# Mutating a nanobody against an Mcm7-like protein

The target is DNA replication licensing factor Mcm7-like isoform X1 from Neoptera, possibly just one domain of it. Its binding site combines loops and helices, with basic, acidic and hydrophobic side chains. Every structure and binding outcome here comes from computation, and none has been measured.

Target sequence: MSKASLATSQPTVRGQTVFDRIFNTIQQFAGTNKVVKLAEVREQCASKGFGPDLIEECIESYEELNVWQVNQARTTLTFV

Starting nanobody (VHH): EVQLVESGGGLVQAGGSLRLSCVASGILTEDDVMAWYRQPPGNERDWVATIYGDRIEYADSVKGRFTVSRDNAKNTLYLQMNSLEPEDTATYYCWDVDYEIWGQGTLVTVSS

Folding the sequences together gives this model.
């Protein structure tokens, strides 16, 4: 089934990569805040049912892409 | 619209095994993120396992005893539970992460 150019909000969510789905969860949690506590990010994603290793891989992957930065103590996430 | 129906619960002696099923009314694919949760009597729901494609993650309390599998031809997610302990007594729920949909639950009672 192709998902190209769908206008509906709900079916297109399942067509995204799992990292995009975790990213959307983090972005919705952060709202307008540019700085969030990493412990709360993990908790929010875990409460959605994502596994802990997948959550960490997403955080690290987007950190490598400079989408956000994580401090040296690994306690805060800052959107770039 | 997706609906989830769990089955396979029952009464079992400690050390026994059960296999739970979660049948989806829609088509399941490798892209679906699905999870099992359980709710012990009088407690909150606890995460048990999550499956995404070939990737399965388990809670520490069930590793080595529980196995998740998916049969996409039957739109069914399974939870094989071995070496059951009284502490595994709970209502077990299937959960679709993306649609945020629970099944009705199936009760597992493990007696000593």

Numbering runs sequentially along each chain, with no antibody scheme. Mutations always refer to the binder, and each mutant is built on and compared with the current lead, initially the starting design.

In that design, the binder's D31, D32 and D98 pair with the target's R14 and R21. Binder residues T50, E57, W95 and V97 line the target's stretch from K48 to L54.

## D32W+R55K+V97D

Following D32W+R55K+V97D, how does the binder compare with the current lead? It is predicted to bind far worse, with no reliable pose.

In the lead, D32 forms a salt bridge with target R14, R55 forms one with target E57, and V97 rests against target K48, G49 and F50. Tryptophan cannot pair charges, and aspartate brings a charge to a partly hydrophobic patch. Either could be costly, but their effects cannot be separated. The lead stays.

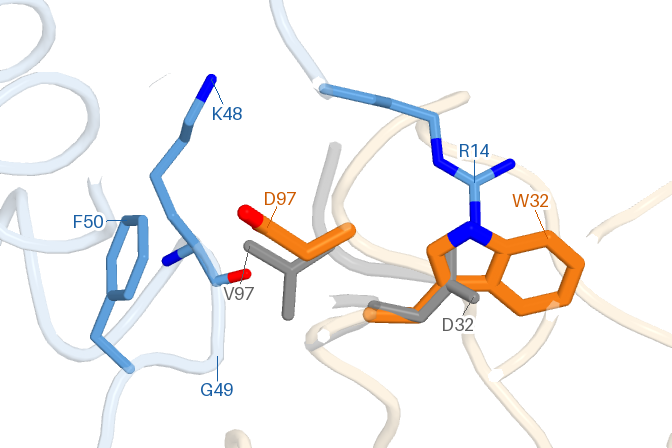
V97D and D32W laid onto the earlier pose near target R14, K48, G49 and F50, with old side chains gray, new ones orange and target residues blue. Only one of the repeated predictions is pictured each time, with dashes for its possible hydrogen bonds; the description keeps to bonds found in a majority of the models.

## L28I

Does L28I undermine what the current lead does well? No, predicted binding keeps pace.

Neither leucine nor isoleucine at this CDR1 position makes lasting contact with the target, which probably explains the indifference. The mutation is not adopted.

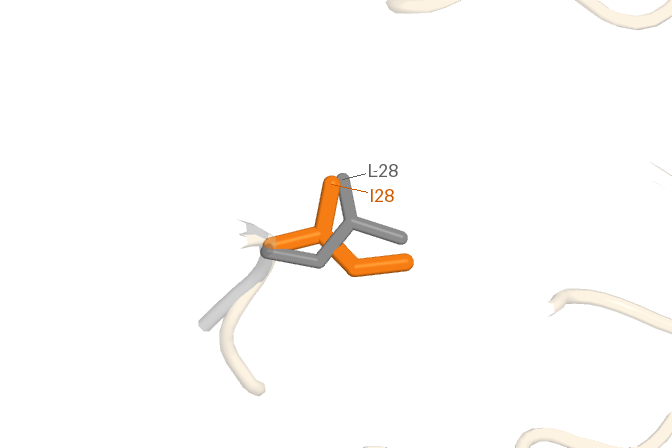
L28I, with no target residue close enough to draw.

## I27Q+D31Q+Y99G

Does the I27Q+D31Q+Y99G mutant hold onto the target as well as before? Yes, about as well in the prediction.

In CDR1, Q31 gives up the salt bridge to target R21, but its backbone still hydrogen-bonds to that arginine. Binder positions 27, 98 and 99 lose their light touch or packing on target R14, while the binder's Y37 gains a hydrogen bond to the target's A46 backbone. The lost contacts seem dispensable or compensated here. The lead is unchanged.

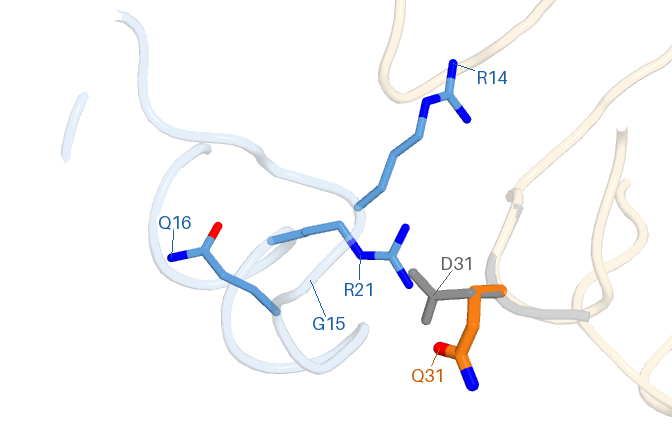
D31Q beside target R14, G15, Q16 and R21.

## Y52F+E57R+D96L+D98K

Is Y52F+E57R+D96L+D98K a good idea or a bad one for binding? A bad one: predicted affinity drops sharply, and no dependable pose emerges.

The binder's E57, in CDR2, hydrogen-bonds to the backbone of target D53 and L54, a role arginine is poorly suited to inherit. D98K turns a salt-bridge partner of target R21 into a like charge. These reversals are plausible culprits, though Y52, against target V18, and the peripheral D96 change too. The mutant is set aside.

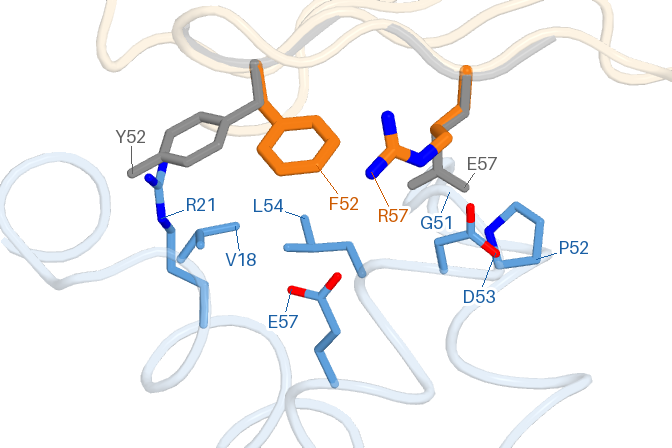
E57R and Y52F laid onto the earlier pose, near target V18, R21 and G51 through L54.

## T50Q+Y52I+E100R

With T50Q+Y52I+E100R, how does binding compare with the lead's? It is computed to be much weaker, and the pose is unresolved.

The binder's short T50 hydrogen-bonds to the target's G49 backbone, and glutamine may be too long for that spacing. Isoleucine reshapes the surface facing target V18, while R100 puts a positive charge where E100 paired with target K48. Any of these may contribute, and none is kept.

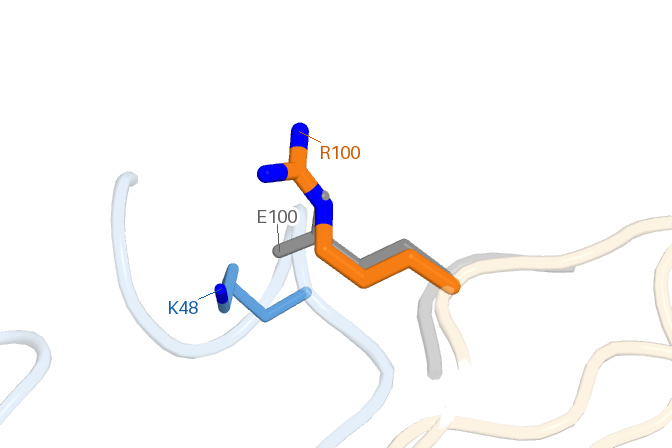
E100R laid onto the earlier pose beside target K48.

## D32G+T50V+E57H

Does D32G+T50V+E57H undermine the lead's hold? Yes, severely in the model, which settles on no convincing pose.

Glycine removes the charge facing target R14. Valine resembles threonine but lacks the hydroxyl for bonding to target G49, and histidine replaces the carboxylate at the target's D53 and L54 backbone. Losing these polar anchors together may be too much. The lead remains.

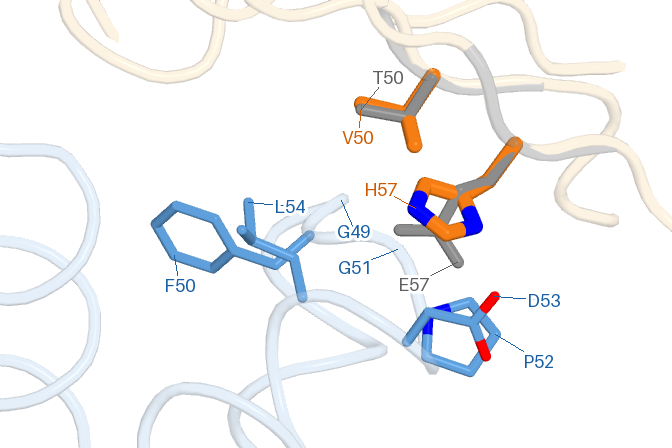
E57H and T50V laid onto the earlier pose along target G49 through L54.

## D96N

Does the D96N mutant hold on as well as before? Yes, modelled binding is about level.

D96 in CDR3 only grazes target R14, and asparagine makes no stable contact. Binder D98 also stops packing on R14. The charge at 96 appears to add little, and the mutation is left behind.

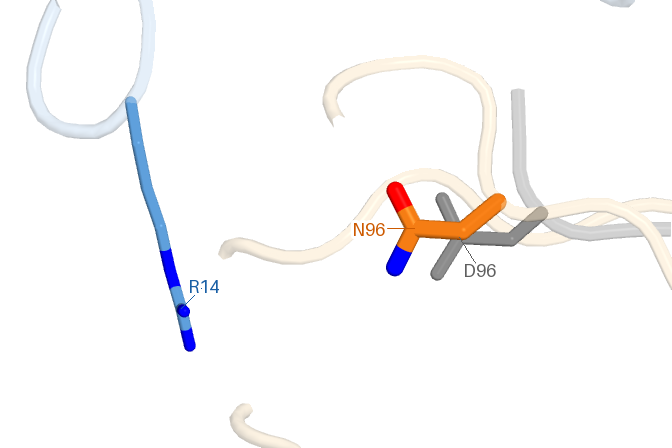
D96N near target R14.

## L28I+E30Y+D54E+E100Q

Is L28I+E30Y+D54E+E100Q a good or bad idea? A good one, as predicted affinity rises.

Binder positions 28, 30 and 54 have no lasting target contact before or after. Q100 trades the salt bridge with target K48 for packing against it. Elsewhere, binder D31 now packs on target R14 and framework residue W47 on target G51, while binder V33 moves from target F50 to V13.

The gain may come from this subtle reseating, but no single mutation can claim it. This mutant becomes the current lead.

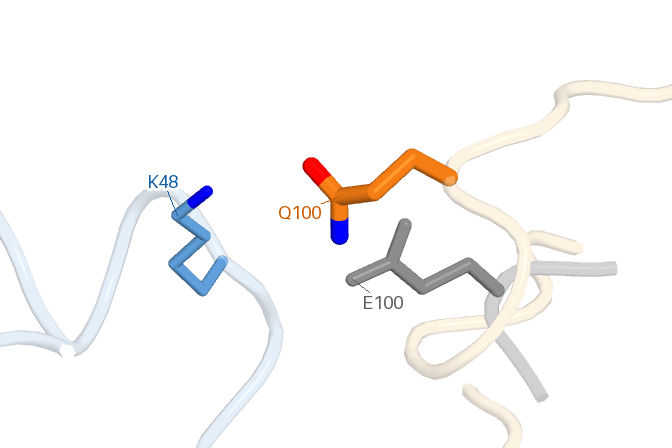
E100Q beside target K48.

## G53R+D98N+Y99N+Q100E

After G53R+D98N+Y99N+Q100E, how does the binder measure up to the current lead? It is expected to bind worse.

N98 still lies against target R21 but loses the salt bridges D98 makes to both R14 and R21. N99 drops the tyrosine's hydrogen bond and packing with target R14, and binder D32 loses its bridge there too. R53 finds no steady partner. E100 restores the pairing with target K48, yet that seems too little to offset the weakened hold on the arginines. The lead stands.

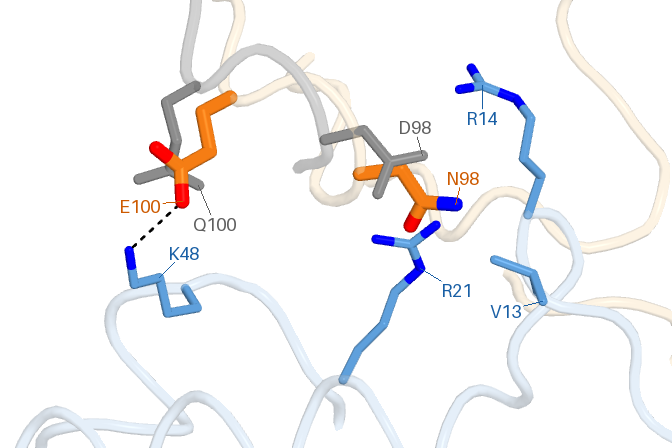
D98N and Q100E with target V13, R14, R21 and K48.

## Y52S+G53L+R55H

Does Y52S+G53L+R55H undermine the lead's strengths? No, it builds on them, with better predicted binding.

These CDR2 mutations come with a shift in pose. Y52 touches target P11, V18 and L54 and bonds to the G51 backbone, whereas the small serine keeps only V18. H55 exchanges the salt bridge to target E57 for packing on target L54, and the binder's L53 has no lasting contact.

Binder V33 now rests on target R21 and F50, and the backbone of binder D31 bonds to R21. Smaller side chains at 52 and 55 may let the nanobody settle differently. The whole set is carried forward.

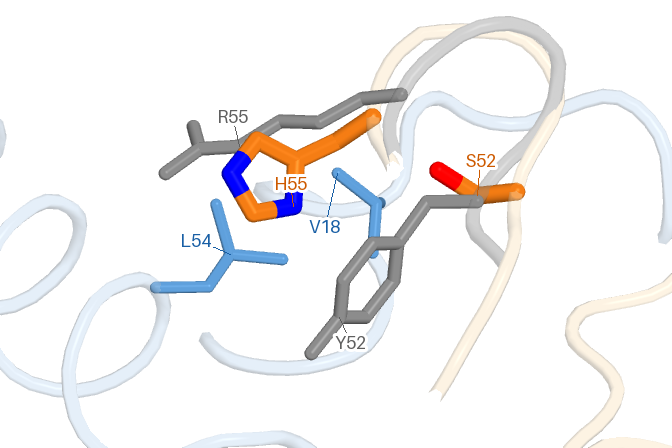
Y52S and R55H near target V18 and L54, with the old binder laid onto the new pose.

## Y99N

Does the Y99N mutant keep as firm a grip? Yes, the computed outcome is much the same.

In the shifted pose, Y99 no longer has a steady target contact, and asparagine makes none either, so there seems little to lose. The lead keeps its tyrosine.

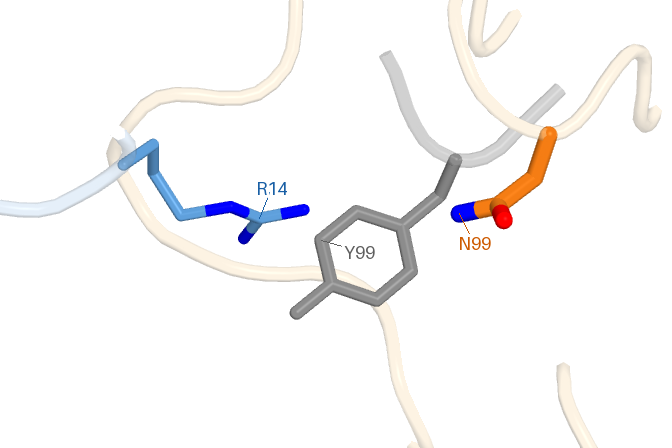
Y99N near target R14.

## T29Y

Is T29Y a good move or a bad one for binding? A good one: modelled affinity goes up.

Threonine at this CDR1 position has no stable contact, but tyrosine lies against target T12, V13 and R14. Binder D31 also gains a hydrogen bond to the target's R14 backbone. The larger side chain probably reaches loop surface that threonine cannot. This time the gain belongs to one mutation, and it joins the lead.

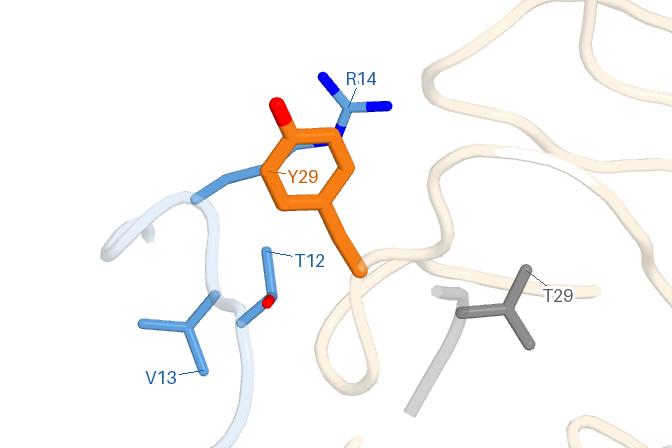
T29Y against target T12, V13 and R14, with the old binder laid onto the new pose.

## Y30F+D31G+V97I

Following Y30F+D31G+V97I, where does the binder stand against the lead? Its predicted binding is far poorer, with no trustworthy pose.

By now Y30 packs on target P11 and V13 and shares a backbone hydrogen bond with target T12. Binder D31 bonds to the target's R14 and G15 backbone. Glycine removes that side chain and may loosen CDR1, while isoleucine could crowd the fit of position 97 against target K48 through F50. The blame cannot be divided, and the lead stays.

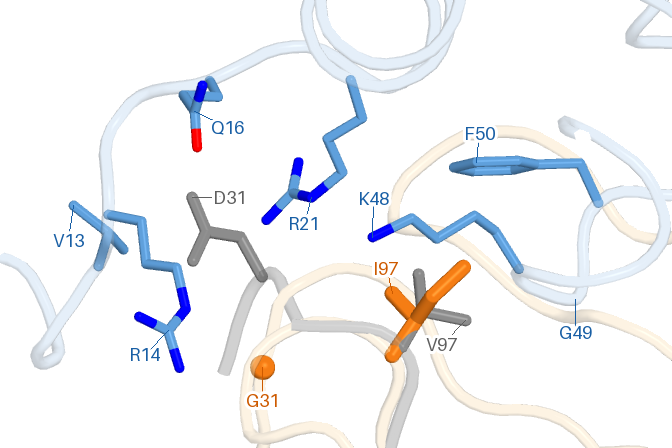
V97I and D31G laid onto the earlier pose, near target V13, R14, R21 and K48 through F50.

## Y30I+D32Y+E54L+V97D

Does Y30I+D32Y+E54L+V97D erode what the lead does well? Yes, heavily: predicted binding falls and the pose becomes uncertain.

The mutant removes the ring on target P11 and V13 and the charge paired with target R14. Binder E54 now hydrogen-bonds to the target's V18 backbone, which a leucine side chain cannot do. Aspartate again replaces the valine beside target F50. With so much disturbed, no one cause stands out. Nothing is retained.

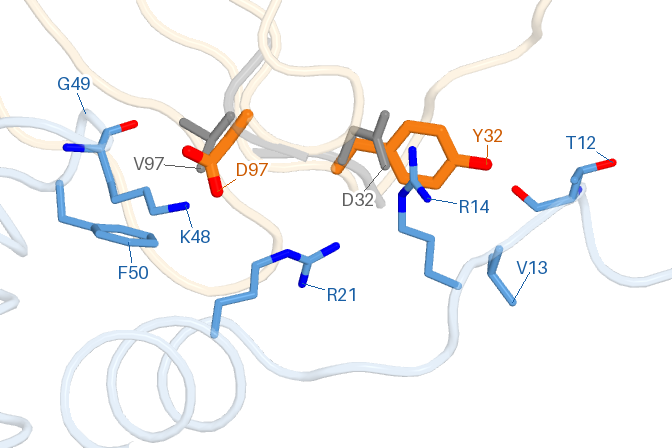
V97D and D32Y laid onto the earlier pose, near target R14, R21 and K48 through F50.

## Y30H+D32T+H55F

Does the Y30H+D32T+H55F mutant hold on as well as the lead? No, it is predicted to hold on far less well.

H30 only brushes target P11, and T32 loses the salt bridge to target R14, just skimming R21. Binder Y29 and D31 also lose contacts with target T12 and R14, respectively. Since F55 still packs on target L54, the damage more likely comes from CDR1 loosening. The lead is unchanged.

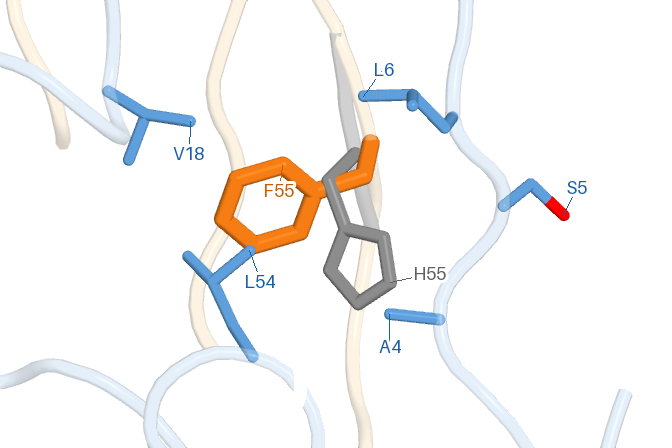
H55F near target V18 and L54, with the old binder laid onto the new pose.

## E54Y

Is E54Y a good or bad idea for binding? A bad one, since expected affinity drops.

The binder's E54 packs on target T17 and V18 and bonds to the V18 backbone. Tyrosine keeps none of this. A flexible carboxylate probably suits this spot better than a bulky ring, so glutamate stays.

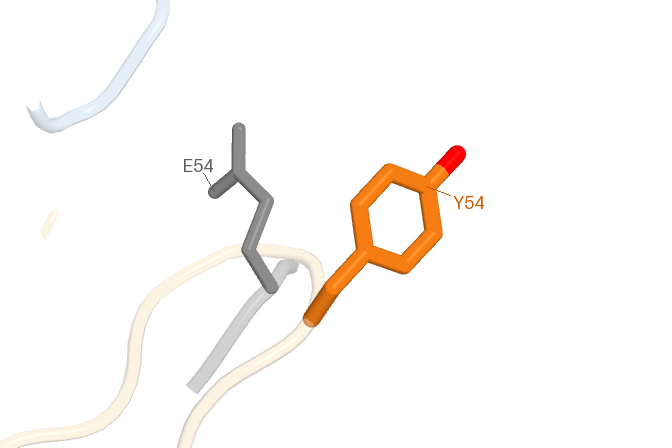
E54Y, with the old binder laid onto the new pose and no target residue close enough to draw.

## V33A+S52Y+H55R

How does the V33A+S52Y+H55R mutant compare with the lead? It is modelled to bind much worse.

Alanine loses the valine's packing on target R21 and F50. The restored Y52 bonds to the target's V18 backbone, and R55 regains its bridge to target E57. However, binder E54 loses its own bond to V18 and its packing on T17, suggesting that tyrosine displaces it. Those new polar contacts do not rescue the mutant, and the lead holds.

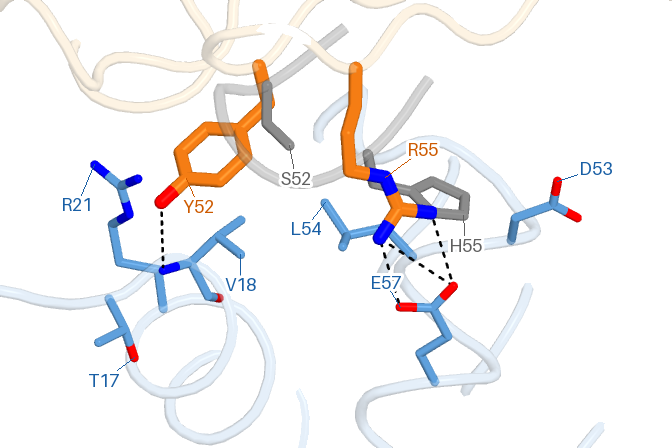
S52Y and H55R among target T17, V18, R21, L54 and E57.

## Y29F

Does Y29F undermine the lead's binding? Yes, it is predicted to weaken it.

Phenylalanine lacks only the hydroxyl, yet it loses the packing on target T12, V13 and R14. Binder D31 swaps its bond to the target's R14 backbone for a salt bridge with R21, and binder D98 stops packing on R14. The hydroxyl may help seat the ring, though no hydrogen bond from it is seen to explain this. Tyrosine stays.

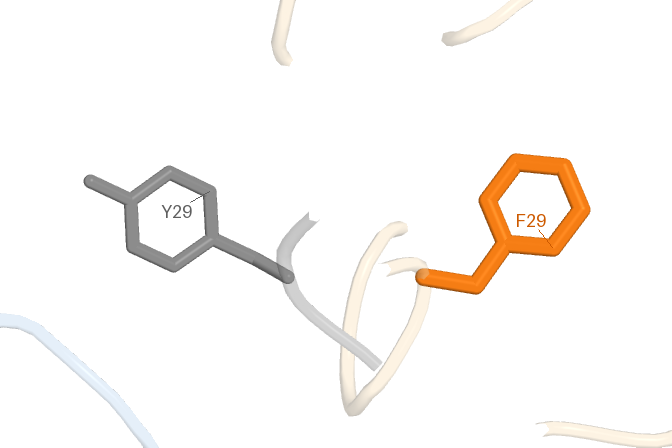
Y29F, with the old binder laid onto the new pose and no target residue near enough to show.

## The final design

The best design overall carries L28I+T29Y+E30Y+Y52S+G53L+D54E+R55H+E100Q. It is predicted to bind far better than the start, with a confidently modelled interface.

Final sequence: EVQLVESGGGLVQAGGSLRLSCVASGIIYYDDVMAWYRQPPGNERDWVATISLEHIEYADSVKGRFTVSRDNAKNTLYLQMNSLEPEDTATYYCWDVDYQIWGQGTLVTVSS

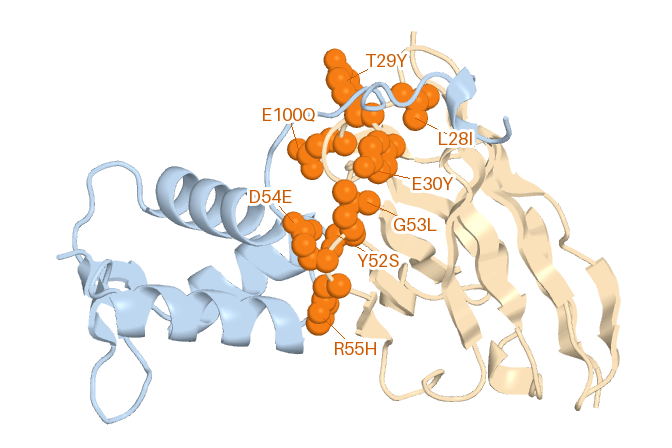
The final complex, with the target pale blue, the binder pale orange and side chains that differ from the start as orange spheres.

## What this target wants from a binder

The predictions favor a CDR1 that covers the target's P11 to G15 loop, with tyrosines at binder positions 29 and 30 and aspartate at 31. They also favor acidic D32 and D98 facing the target's arginines, R14 and R21.

Along the target's K48 to L54 stretch, they favor compact valines at binder positions 33 and 97, packing from W47 and H55, and hydrogen bonds to the target backbone from T50, W95 and E57. Near target V18, a small serine at 52 with glutamate at 54 works well in the model. Neutral Q100 suffices at target K48, and binder positions 28, 96 and 99 tolerate the single swaps tried.

The clearest things to avoid are phenylalanine at 29 and tyrosine at 54, each tested alone. The predictions also discourage removing the acids at 32, 57 and 98 or replacing V33, T50 and V97, although that evidence comes only from combined mutations.